Antibody replacements against a Nocardia antibiotic biosynthesis monooxygenase

Target, the monooxygenase or possibly one domain of it: MTNLVVVARVSATPADADELERRLRLLSDASKTEPGCLEYEVFRSSEHPERFVSIEKYTDADAFAAHRETEHFHSIGLAQVIPMLATRDIQVYPADSRLG

Starting antibody Fv, numbered sequentially along each chain: VH: EVQLQQSGAELVRAGSSVKMSCKASGYTFTGSYMNWVKQRPGQGLEWIGYINPKYGKTKYNEKFKGKTTLTVDKSSSTAYMQLRSLTSEDSAVYFCARDDKRGWNAIFDYWGQGTTLTVSS VL: DIQMTQTTSSLSASLGDRVTISCRASQDLFGLVNWYQQKPDGTVSLLIYYTSKLASGVPSRFSGSGSGTDYSLTISNLEQEDIATYFCQQSPQLPVTFGGGTKLEIK

Backbone model:
């Protein structure tokens, strides 16, 4: 069983940047209530304030699949965050992908 | 009925440029990302990149940076891909494919019919 | 980049057969695998997403399974219209990458 890490690089237009931060905070707070969500942190770029990274850790693939079935993933993630994104780059890694 | 109608086959000389189109209908054009995929016989499928039609923002596979430019015309619901400095390696079928906006990860739920590009020396 | 391998490049089967097409990844995909069908005329359509979920309008004779690095597409009760090339696609990372394809023919 391998922990998985999600690195989600997202951006909005500059005018929407503060609102994207607010919506990402809502999603983060809700996601932390999931038993299989081990870590969830949202970062805002200091040089490019319209750009954000969320770093998430889940116990396994089933935990990440459960995350995608939650009410908050649908009502906040899909309904509020995704439609306002200008760019997105979602990367999913094994927690120890650099070890042989 | 979602449809992606691509422009016709192109026969072009090496060293030139070509611009092909993908006209979308049956959905809100600005509501989904448009992706482009290259298919060469024996090379399989290669993802080129996407464009967000709402804002014109792009993401490219590093392999295709400098080779390709993705644009849109929102008024005609049309996405465009330009290939420059053509070589025989660019001879392929090129697809546009809609990204299913209901997920975080790339899922290409509708594809255009493909545009065949032949680059002659 | 994540490498996707379909070791069987072509496959012949009879109508009514059960056919399984395999796909292996260079790393764990966490069930984030999609399957596409390309008909002989070149048209491409989504069959399966997230390992096992059927896309809209896809017949129930198609199913998908797998975990970790190993995934498969199964066609039960093969029909003439299933003559096509099948591609797996990984979704966890950019750049998006595809398997080399498995061409299915009727004997």
């Amino acid at each position: 069983m391998t922990n998985l890490v999600v690195v989600a690089r997202v951006s909005a237009t500059p005018a929407d940047a503060d609102e994207l931060e607010r919506r990402l905070r809502l999603l983060s707070d809700a996601s932390k209530t999931e038993p299989g969500c081990l870590e969830y942190e949202v970062f805002r770029s200091s040089e490019h304030p319209e750009r954000f990274v969320s770093i998430e850790k889940y116990t396994d693939a089933d935990a990440f699949a459960a995350h995608r079935e939650t009410e908050h993933f649908h009502s906040i993630g899909l309904a509020q965050v995704i439609p306002m994104l200008a760019t997105r780059d979602i990367q999913v890694y094994p927690a120890d992908s650099r070890l042989g | 009925e979602v449809q992606l109608q691509q422009s016709g086959a192109e026969l072009v000389r090496a060293g030139s440029s070509v611009k092909m189109s993908c006209k979308a209908s049956g959905y809100t054009f600005t509501g989904s990302y448009m992706n482009w995929v290259k298919q060469r016989p024996g090379q399989g499928l290669e993802w080129i990149g996407y464009i967000n039609p709402k804002y014109g923002k792009t993401k490219y596979n590093e392999k295709f940076k400098g080779k390709t430019t993705l644009t849109v015309d929102k008024s005609s619901s049309t996405a465009y891909m330009q290939l420059r400095s053509l070589t025989s390696e660019d001879s392929a079928v090129y697809f546009c494919a809609r990204d299913d906006k209901r997920g975080w990860n790339a899922i290409f739920d509708y594809w255009g019919q493909g545009t065949t590009l032949t680059v002659s020396s | 980049d994540i490498q996707m391998t379909q070791t069987t490049s072509s496959l012949s089967a009879s109508l009514g057969d059960r056919v399984t097409i395999s796909c292996r990844a260079s790393q764990d995909l966490f069930g984030l695998v999609n399957w596409y069908q390309q008909k002989p005329d070149g048209t491409v359509s989504l069959l399966i997403y997230y390992t096992s979920k059927l896309a809209s309008g896809v017949p129930s004779r198609f199913s998908g399974s797998g975990s970790g690095t190993d995934y498969s597409l199964t066609i039960s009760n093969l029909e003439q219209e299933d003559i096509a090339t099948y591609f797996c696609q990984q979704s966890p990372q950019l750049p998006v990458t595809f398997g080399g394809g498995t061409k299915l023919e009727i004997k």

All structures and binding effects here are computed predictions, not experimental measurements.

1. What happens with heavy-chain K59W + N105S and light-chain D28L + L32I? Heavy-chain Lys59 forms a salt bridge with target Asp89, and Asn105 grazes target Ile90 and Val92. Light-chain Leu32 packs against target Phe64 and Val92, while Asp28 has no steady contact. The set is predicted to be strongly deleterious and is dropped. The model cannot place this variant reliably. Losing the charge pair may contribute, but any of the four replacements could be responsible.

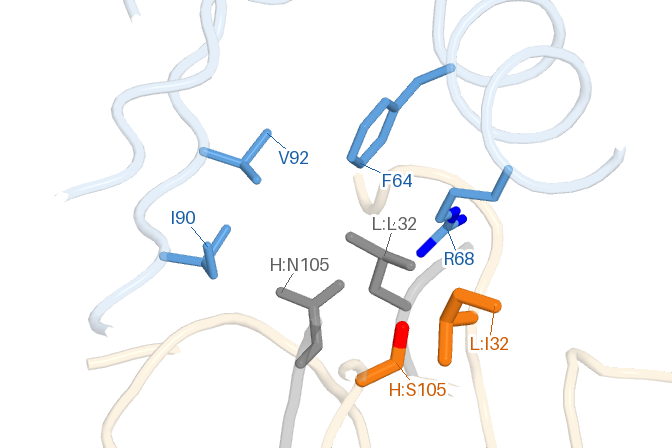
Light-chain L32I and heavy-chain N105S with target Phe64, Arg68, Ile90 and Val92, showing old side chains in gray, new ones in orange and the target in blue. Dashes in these pictures mark polar contacts in a single prediction; the discussion ignores those that don't recur across predictions.

2. How does heavy-chain Y55F + light-chain F30W fare? Tyr55, in CDR-H2, rests on target Thr13, Leu85 and Ala86. Phe30, in CDR-L1, fills a largely hydrophobic patch of target Leu4, Ala61, Val92, Tyr93 and Pro94. The pair is expected to hurt, so the starting design stays. Both new rings keep those partners, and heavy-chain Phe55 adds target Met84. The contacts do not explain the loss, though tryptophan may fit its patch less well.

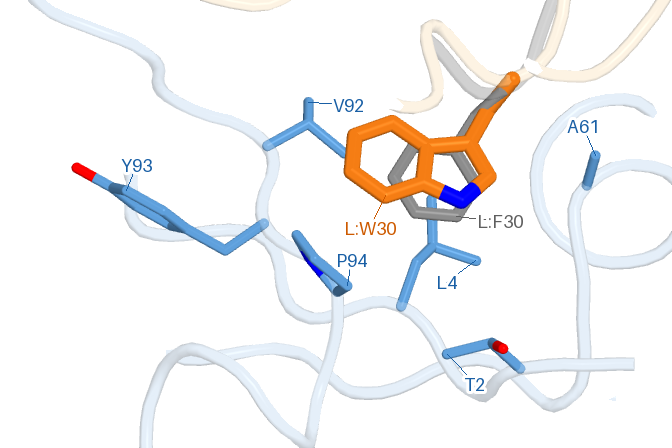
Light-chain F30W with target Leu4, Ala61, Val92, Tyr93 and Pro94.

3. What comes of heavy-chain W104D + light-chain F30Y? Trp104, in CDR-H3, lies against target Phe73, Val81, Ile82 and Ile90, and light-chain Phe30 covers the patch around target Leu4. By the model, this variant is far less likely to bind, and it is discarded. No dependable pose emerges. Both replacements bring polar groups to greasy surfaces, where shedding water is probably costly, especially for aspartate.

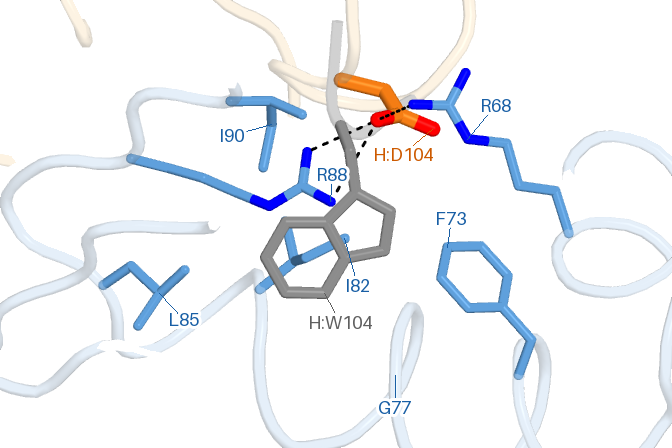
Heavy-chain W104D with target Phe73, Ile82, Leu85 and Ile90.

4. What does light-chain P92A + L94Q do in CDR-L3? Pro92 packs on target Val92 and shares a backbone hydrogen bond with it. Leu94 leans on target Asp89, and its backbone bonds to target Gln91. The pair is predicted to be beneficial and becomes the best design so far. Both hydrogen bonds persist, and light-chain Gln94 still meets target Asp89, while Ala92 gives up proline's packing. No added contact explains the gain; perhaps the loop sits more easily along the target strand without proline's rigid ring.

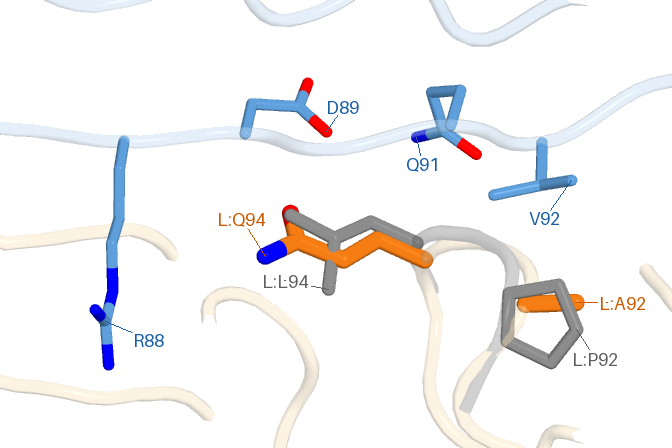
Light-chain L94Q and P92A with target Asp89, Gln91 and Val92.

5. What is the effect of heavy-chain D99A + G103F in CDR-H3? Asp99 makes a salt bridge with target Arg88, and Gly103 only brushes target Phe73, Leu78, Ile82 and Arg88. The change is predicted to be neutral and is not kept. Heavy-chain Ala99 has no steady contact, while the backbone of Phe103 hydrogen-bonds to target Arg88. One interaction may offset the other, or the salt bridge may matter little.

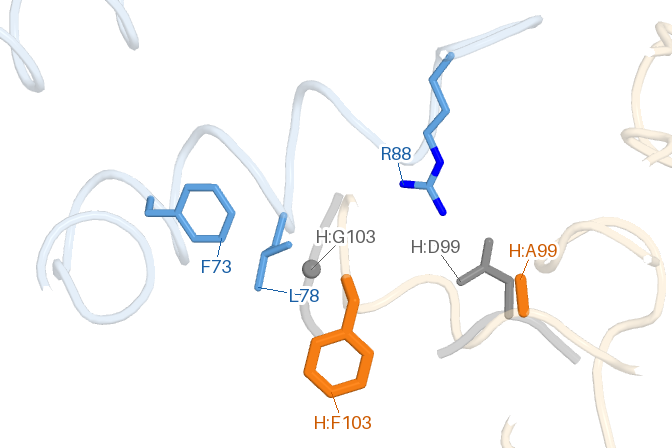
Heavy-chain G103F and D99A with target Phe73, Leu78 and Arg88.

6. How does the model judge heavy-chain Y33R + light-chain F30Y? Tyr33, in CDR-H1, packs against target Arg88, and light-chain Phe30 sits on its hydrophobic patch. The pair is predicted to be very harmful and is set aside. The variant's position on the target is uncertain. A new arginine could repel target Arg88, but F30Y also featured in trial 3, so either replacement may be at fault.

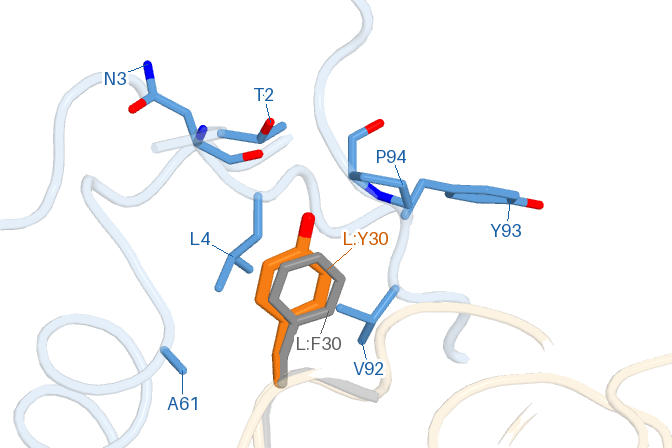
Light-chain F30Y, laid onto the earlier design's pose, with target Leu4, Ala61, Val92, Tyr93 and Pro94.

7. What follows from heavy-chain K57G + W104F? Lys57, in CDR-H2, lies along target Ala86 and Thr87. Trp104 here contacts target Val10, Phe73, Val81, Ile82, Leu85 and Ile90. The prediction is that the pair is harmless but no help, so the trial 4 design stays. Heavy-chain Gly57 hardly reaches the target. Phe104 settles against target Phe64, Arg68, Phe73, Ile90 and Val92, with its backbone bonded to Arg88. Heavy-chain Tyr33 and Asn105 gain hydrogen bonds to the backbone of target Leu85 and Ile90, respectively. These gains may balance the lost packing.

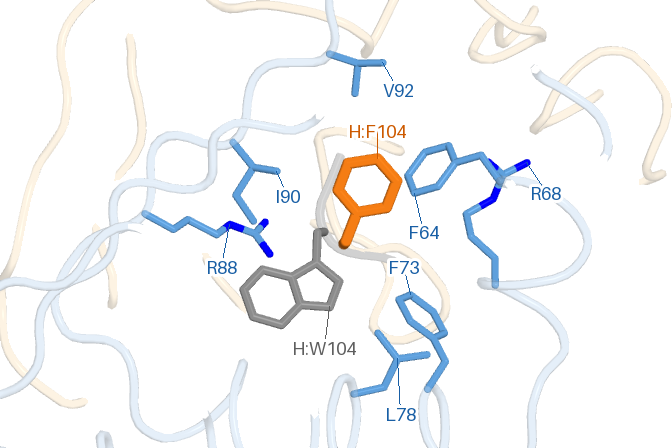
Heavy-chain W104F with target Phe64, Arg68, Phe73, Arg88, Ile90 and Val92.

8. What about heavy-chain K57S + light-chain Q94L? Heavy-chain Lys57 packs on target Ala86 and Thr87, while light-chain Gln94 touches target Asp89 and bonds through its backbone to Gln91. This variant is more likely to bind, by the model, and is now the best design so far. Heavy-chain Ser57 packs on target Ala86 and hydrogen-bonds to its backbone, as a short hydroxyl side chain readily can. The restored light-chain Leu94 keeps the same contacts. The new bond is a plausible cause, although neither replacement is tested alone.

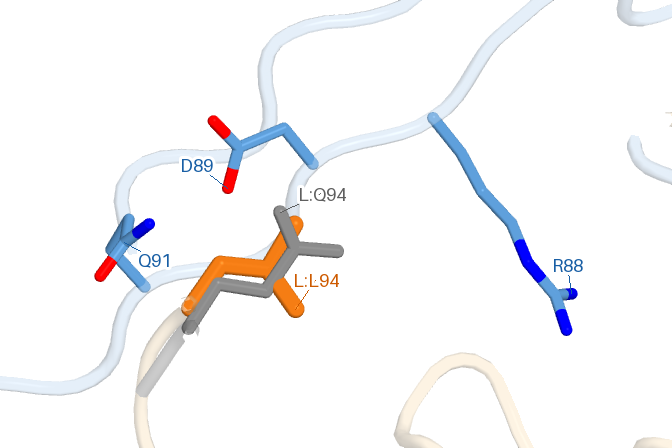
Light-chain Q94L with target Arg88, Asp89 and Gln91.

9. What does heavy-chain Y55W + R102W bring? Tyr55 covers target Thr13, Leu85 and Ala86, and Arg102, in CDR-H3, skims target Phe73 and Leu78. The two tryptophans are predicted to be deleterious and are not adopted. Heavy-chain Trp102 packs on target Leu78, but Trp55 loses target Leu85, and heavy-chain Lys54 loses a hydrogen bond to the backbone of target Pro83. The bulkier ring at heavy-chain 55 may nudge CDR-H2 out of place.

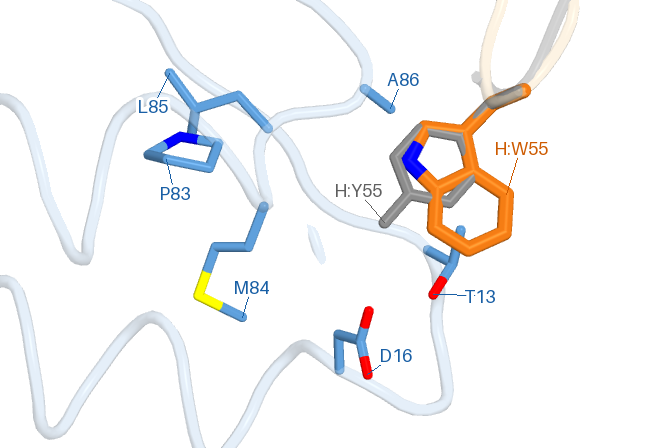
Heavy-chain Y55W with target Thr13, Pro83, Leu85 and Ala86.

10. How does heavy-chain N52S + Y55F + R102K + W104M turn out? Asn52 hydrogen-bonds to the backbone of target Leu85 and Ala86, beside Tyr55's contacts. Arg102 grazes target Phe73 and Leu78, and Trp104 packs on target Phe73, Gly77, Val81, Ile82, Leu85 and Ile90. Together they are expected to help, giving a new best design so far. Heavy-chain Ser52 loses the hydrogen bonds, Phe55 adds target Met84, and Lys102 remains peripheral. Met104 shifts to target Phe64, Arg68 and Ile90, its backbone bonding to Arg88. Heavy-chain Tyr33 and Asn105 gain the bonds seen in trial 7, while light-chain Leu32 and Gln93 lose target Phe64 and Tyr93, respectively. Flexible methionine may let CDR-H3 seat better, but the credit belongs to the whole set.

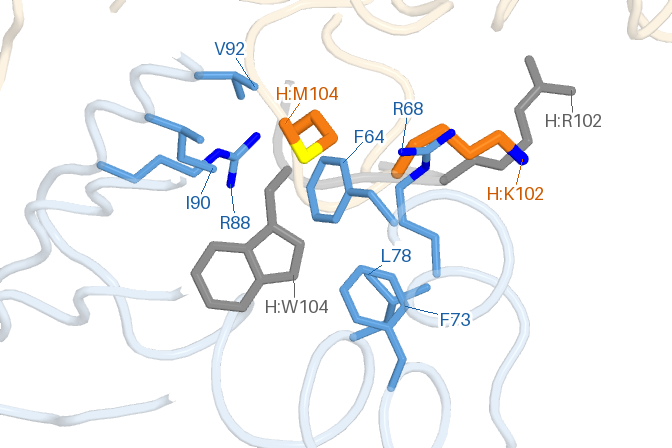
Heavy-chain W104M and R102K with target Phe64, Arg68, Phe73, Leu78, Arg88 and Ile90.

11. What results from heavy-chain K101G + G103P and light-chain F30Y + L32Y? Heavy-chain Lys101 and Gly103 both lightly touch target Leu78, the glycine also reaching Ile82 and Ile90. Light-chain Phe30 occupies its usual patch, and Leu32 packs on target Val92. The combination is expected to hurt badly and is dropped. Heavy-chain Gly101 loses contact, Pro103 packs on target Phe73 and Leu78, and the backbone of Lys102 bonds to target Arg88. Light-chain Tyr30 keeps the patch, while Tyr32 meets target Phe64 and hydrogen-bonds to Arg68. However, light-chain Tyr50 leaves target Arg68, and Lys53 loses its salt bridge with target Glu69. Tyr32 may crowd these CDR-L2 neighbors, and F30Y is again suspect.

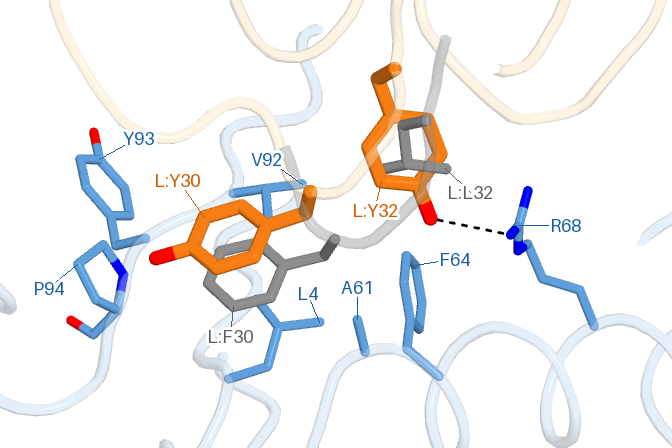
Light-chain F30Y and L32Y with target Leu4, Phe64, Arg68, Val92 and Tyr93.

12. Where do heavy-chain K102D + G103S + M104F and light-chain V96A lead? Heavy-chain Lys102 and Gly103 skirt the surface around target Leu78, and Met104 contacts target Phe64, Arg68, Ile90 and Arg88. Light-chain Val96 has no steady partner. The predicted effect is neutral, so the trial 10 design stays. Heavy-chain Asp102, Ser103 and light-chain Ala96 make little or no contact. Heavy-chain Phe104 adds target Phe73 but lacks the bond to Arg88, and Asn105 stops packing on target Ile90. Light-chain Leu32 and Gln93 regain their lost contacts, so the changes may cancel.

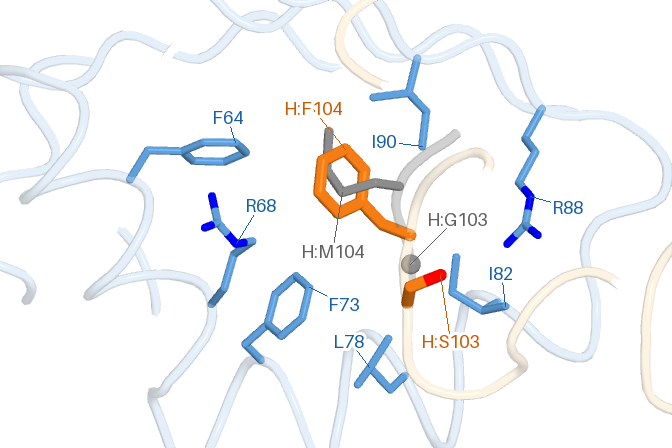
Heavy-chain M104F and G103S with target Phe64, Arg68, Phe73, Leu78, Arg88 and Ile90.

13. How does heavy-chain Y33F + K102D compare? Tyr33 packs on target Arg88 and hydrogen-bonds to the backbone of target Leu85, while Lys102 grazes target Phe73 and Leu78. This pair is predicted to be harmless, with no gain, and is not carried forward. Heavy-chain Phe33 keeps the packing without the bond, Asp102 stays marginal, and light-chain Gln93 picks up target Tyr93. The ring at heavy-chain 33 probably matters more than its hydroxyl.

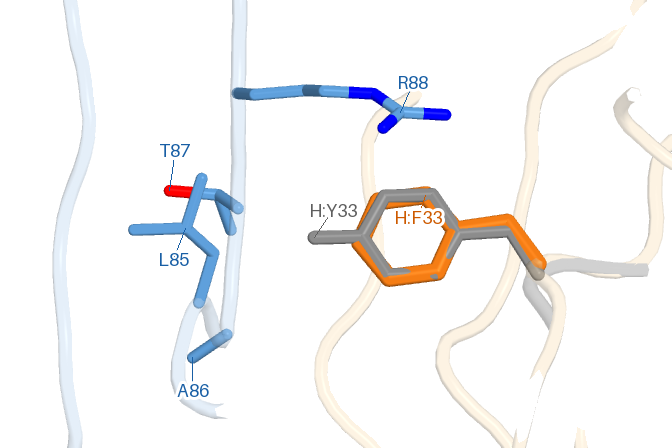
Heavy-chain Y33F with target Leu85, Ala86, Thr87 and Arg88.

14. What happens with heavy-chain K54S + light-chain F30L? Lys54, in CDR-H2, just reaches target Pro83, and light-chain Phe30 spans target Leu4, Ala61, Val92, Tyr93 and Pro94. The model makes this variant much less likely to bind, and it is discarded. Heavy-chain Ser54 has no steady contact, and light-chain Leu30 misses target Ala61. Light-chain Gln93 gains target Tyr93, but Lys53 loses its salt bridge to target Glu69. Leucine may underfill the patch, though K54S could share the blame.

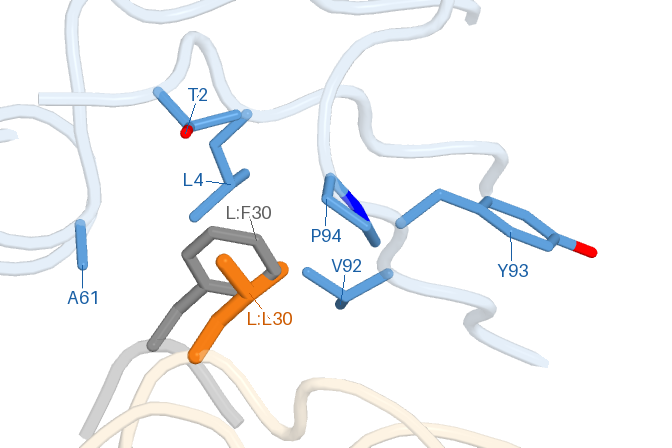
Light-chain F30L with target Leu4, Ala61, Val92, Tyr93 and Pro94.

15. What comes of heavy-chain K102D + M104W + N105F and light-chain A92P? Heavy-chain Lys102 is peripheral, Met104 sits against target Phe64, Arg68 and Ile90, and Asn105 packs on target Ile90 and bonds to its backbone. Light-chain Ala92 pairs backbones with target Val92. The set is predicted to be harmful and is not kept. Heavy-chain Asp102 packs on target Leu78, Trp104 returns to the surface around target Phe73 and Ile82, and the backbone bond to target Arg88 passes from heavy-chain 104 to Gly103. Heavy-chain Phe105 packs on target Phe64, Ile90 and Val92 but loses the hydrogen bond. Light-chain Pro92 packs on target Val92, which Leu32 now misses. The added bulk may crowd the loops.

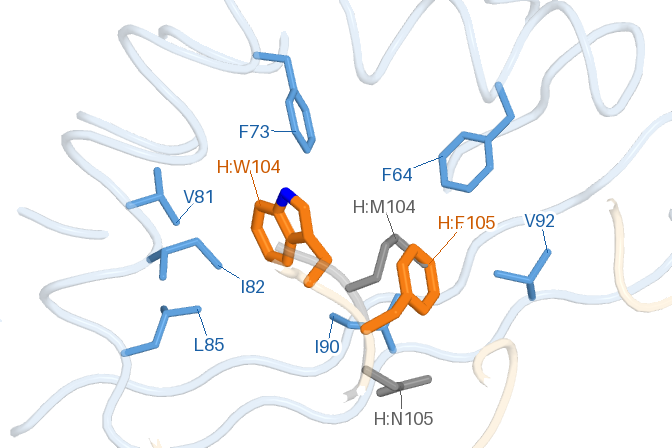
Heavy-chain M104W and N105F with target Phe64, Phe73, Ile82, Ile90 and Val92.

The best design overall is that of trial 10, carrying heavy-chain N52S + Y55F + K57S + R102K + W104M and light-chain P92A. By the model, it is far more likely to bind than the starting design.

Final sequence: VH: EVQLQQSGAELVRAGSSVKMSCKASGYTFTGSYMNWVKQRPGQGLEWIGYISPKFGSTKYNEKFKGKTTLTVDKSSSTAYMQLRSLTSEDSAVYFCARDDKKGMNAIFDYWGQGTTLTVSS VL: DIQMTQTTSSLSASLGDRVTISCRASQDLFGLVNWYQQKPDGTVSLLIYYTSKLASGVPSRFSGSGSGTDYSLTISNLEQEDIATYFCQQSAQLPVTFGGGTKLEIK

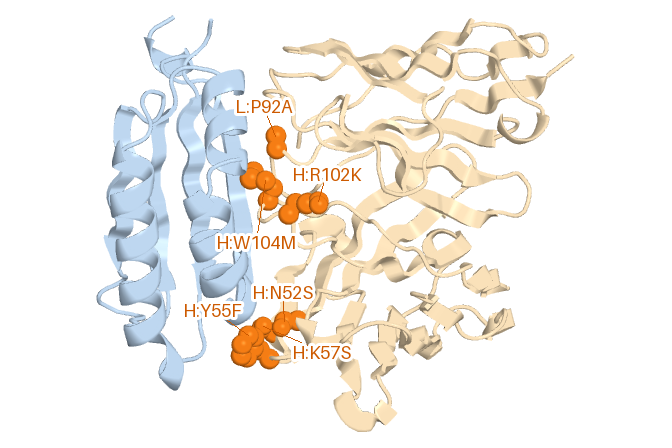
The final complex, with the target in pale blue, the antibody in pale orange and side chains that differ from the start as orange spheres.

The predictions favor a binder that follows the target from Leu85 to Val92, hydrogen-bonding to its backbone through heavy-chain Tyr33, Tyr50, Ser57 and Asn105 and light-chain Ala92 and Gln93. They favor phenylalanine at light-chain 30, on the patch around target Leu4 and Tyr93: every variant with tyrosine, tryptophan or leucine there loses ground, although always alongside other replacements. Heavy-chain 33 and 55 suit a single aromatic ring, and heavy-chain 104 suits methionine or phenylalanine against target Phe64, Arg68 and Ile90.

The salt bridges from heavy-chain Lys59 to target Asp89 and from light-chain Lys53 to target Glu69 look worth keeping, while heavy-chain 102 accepts either charge. The predictions lean against aspartate at heavy-chain 104, arginine facing target Arg88, and extra bulk at heavy-chain 55 and 105 or light-chain 32.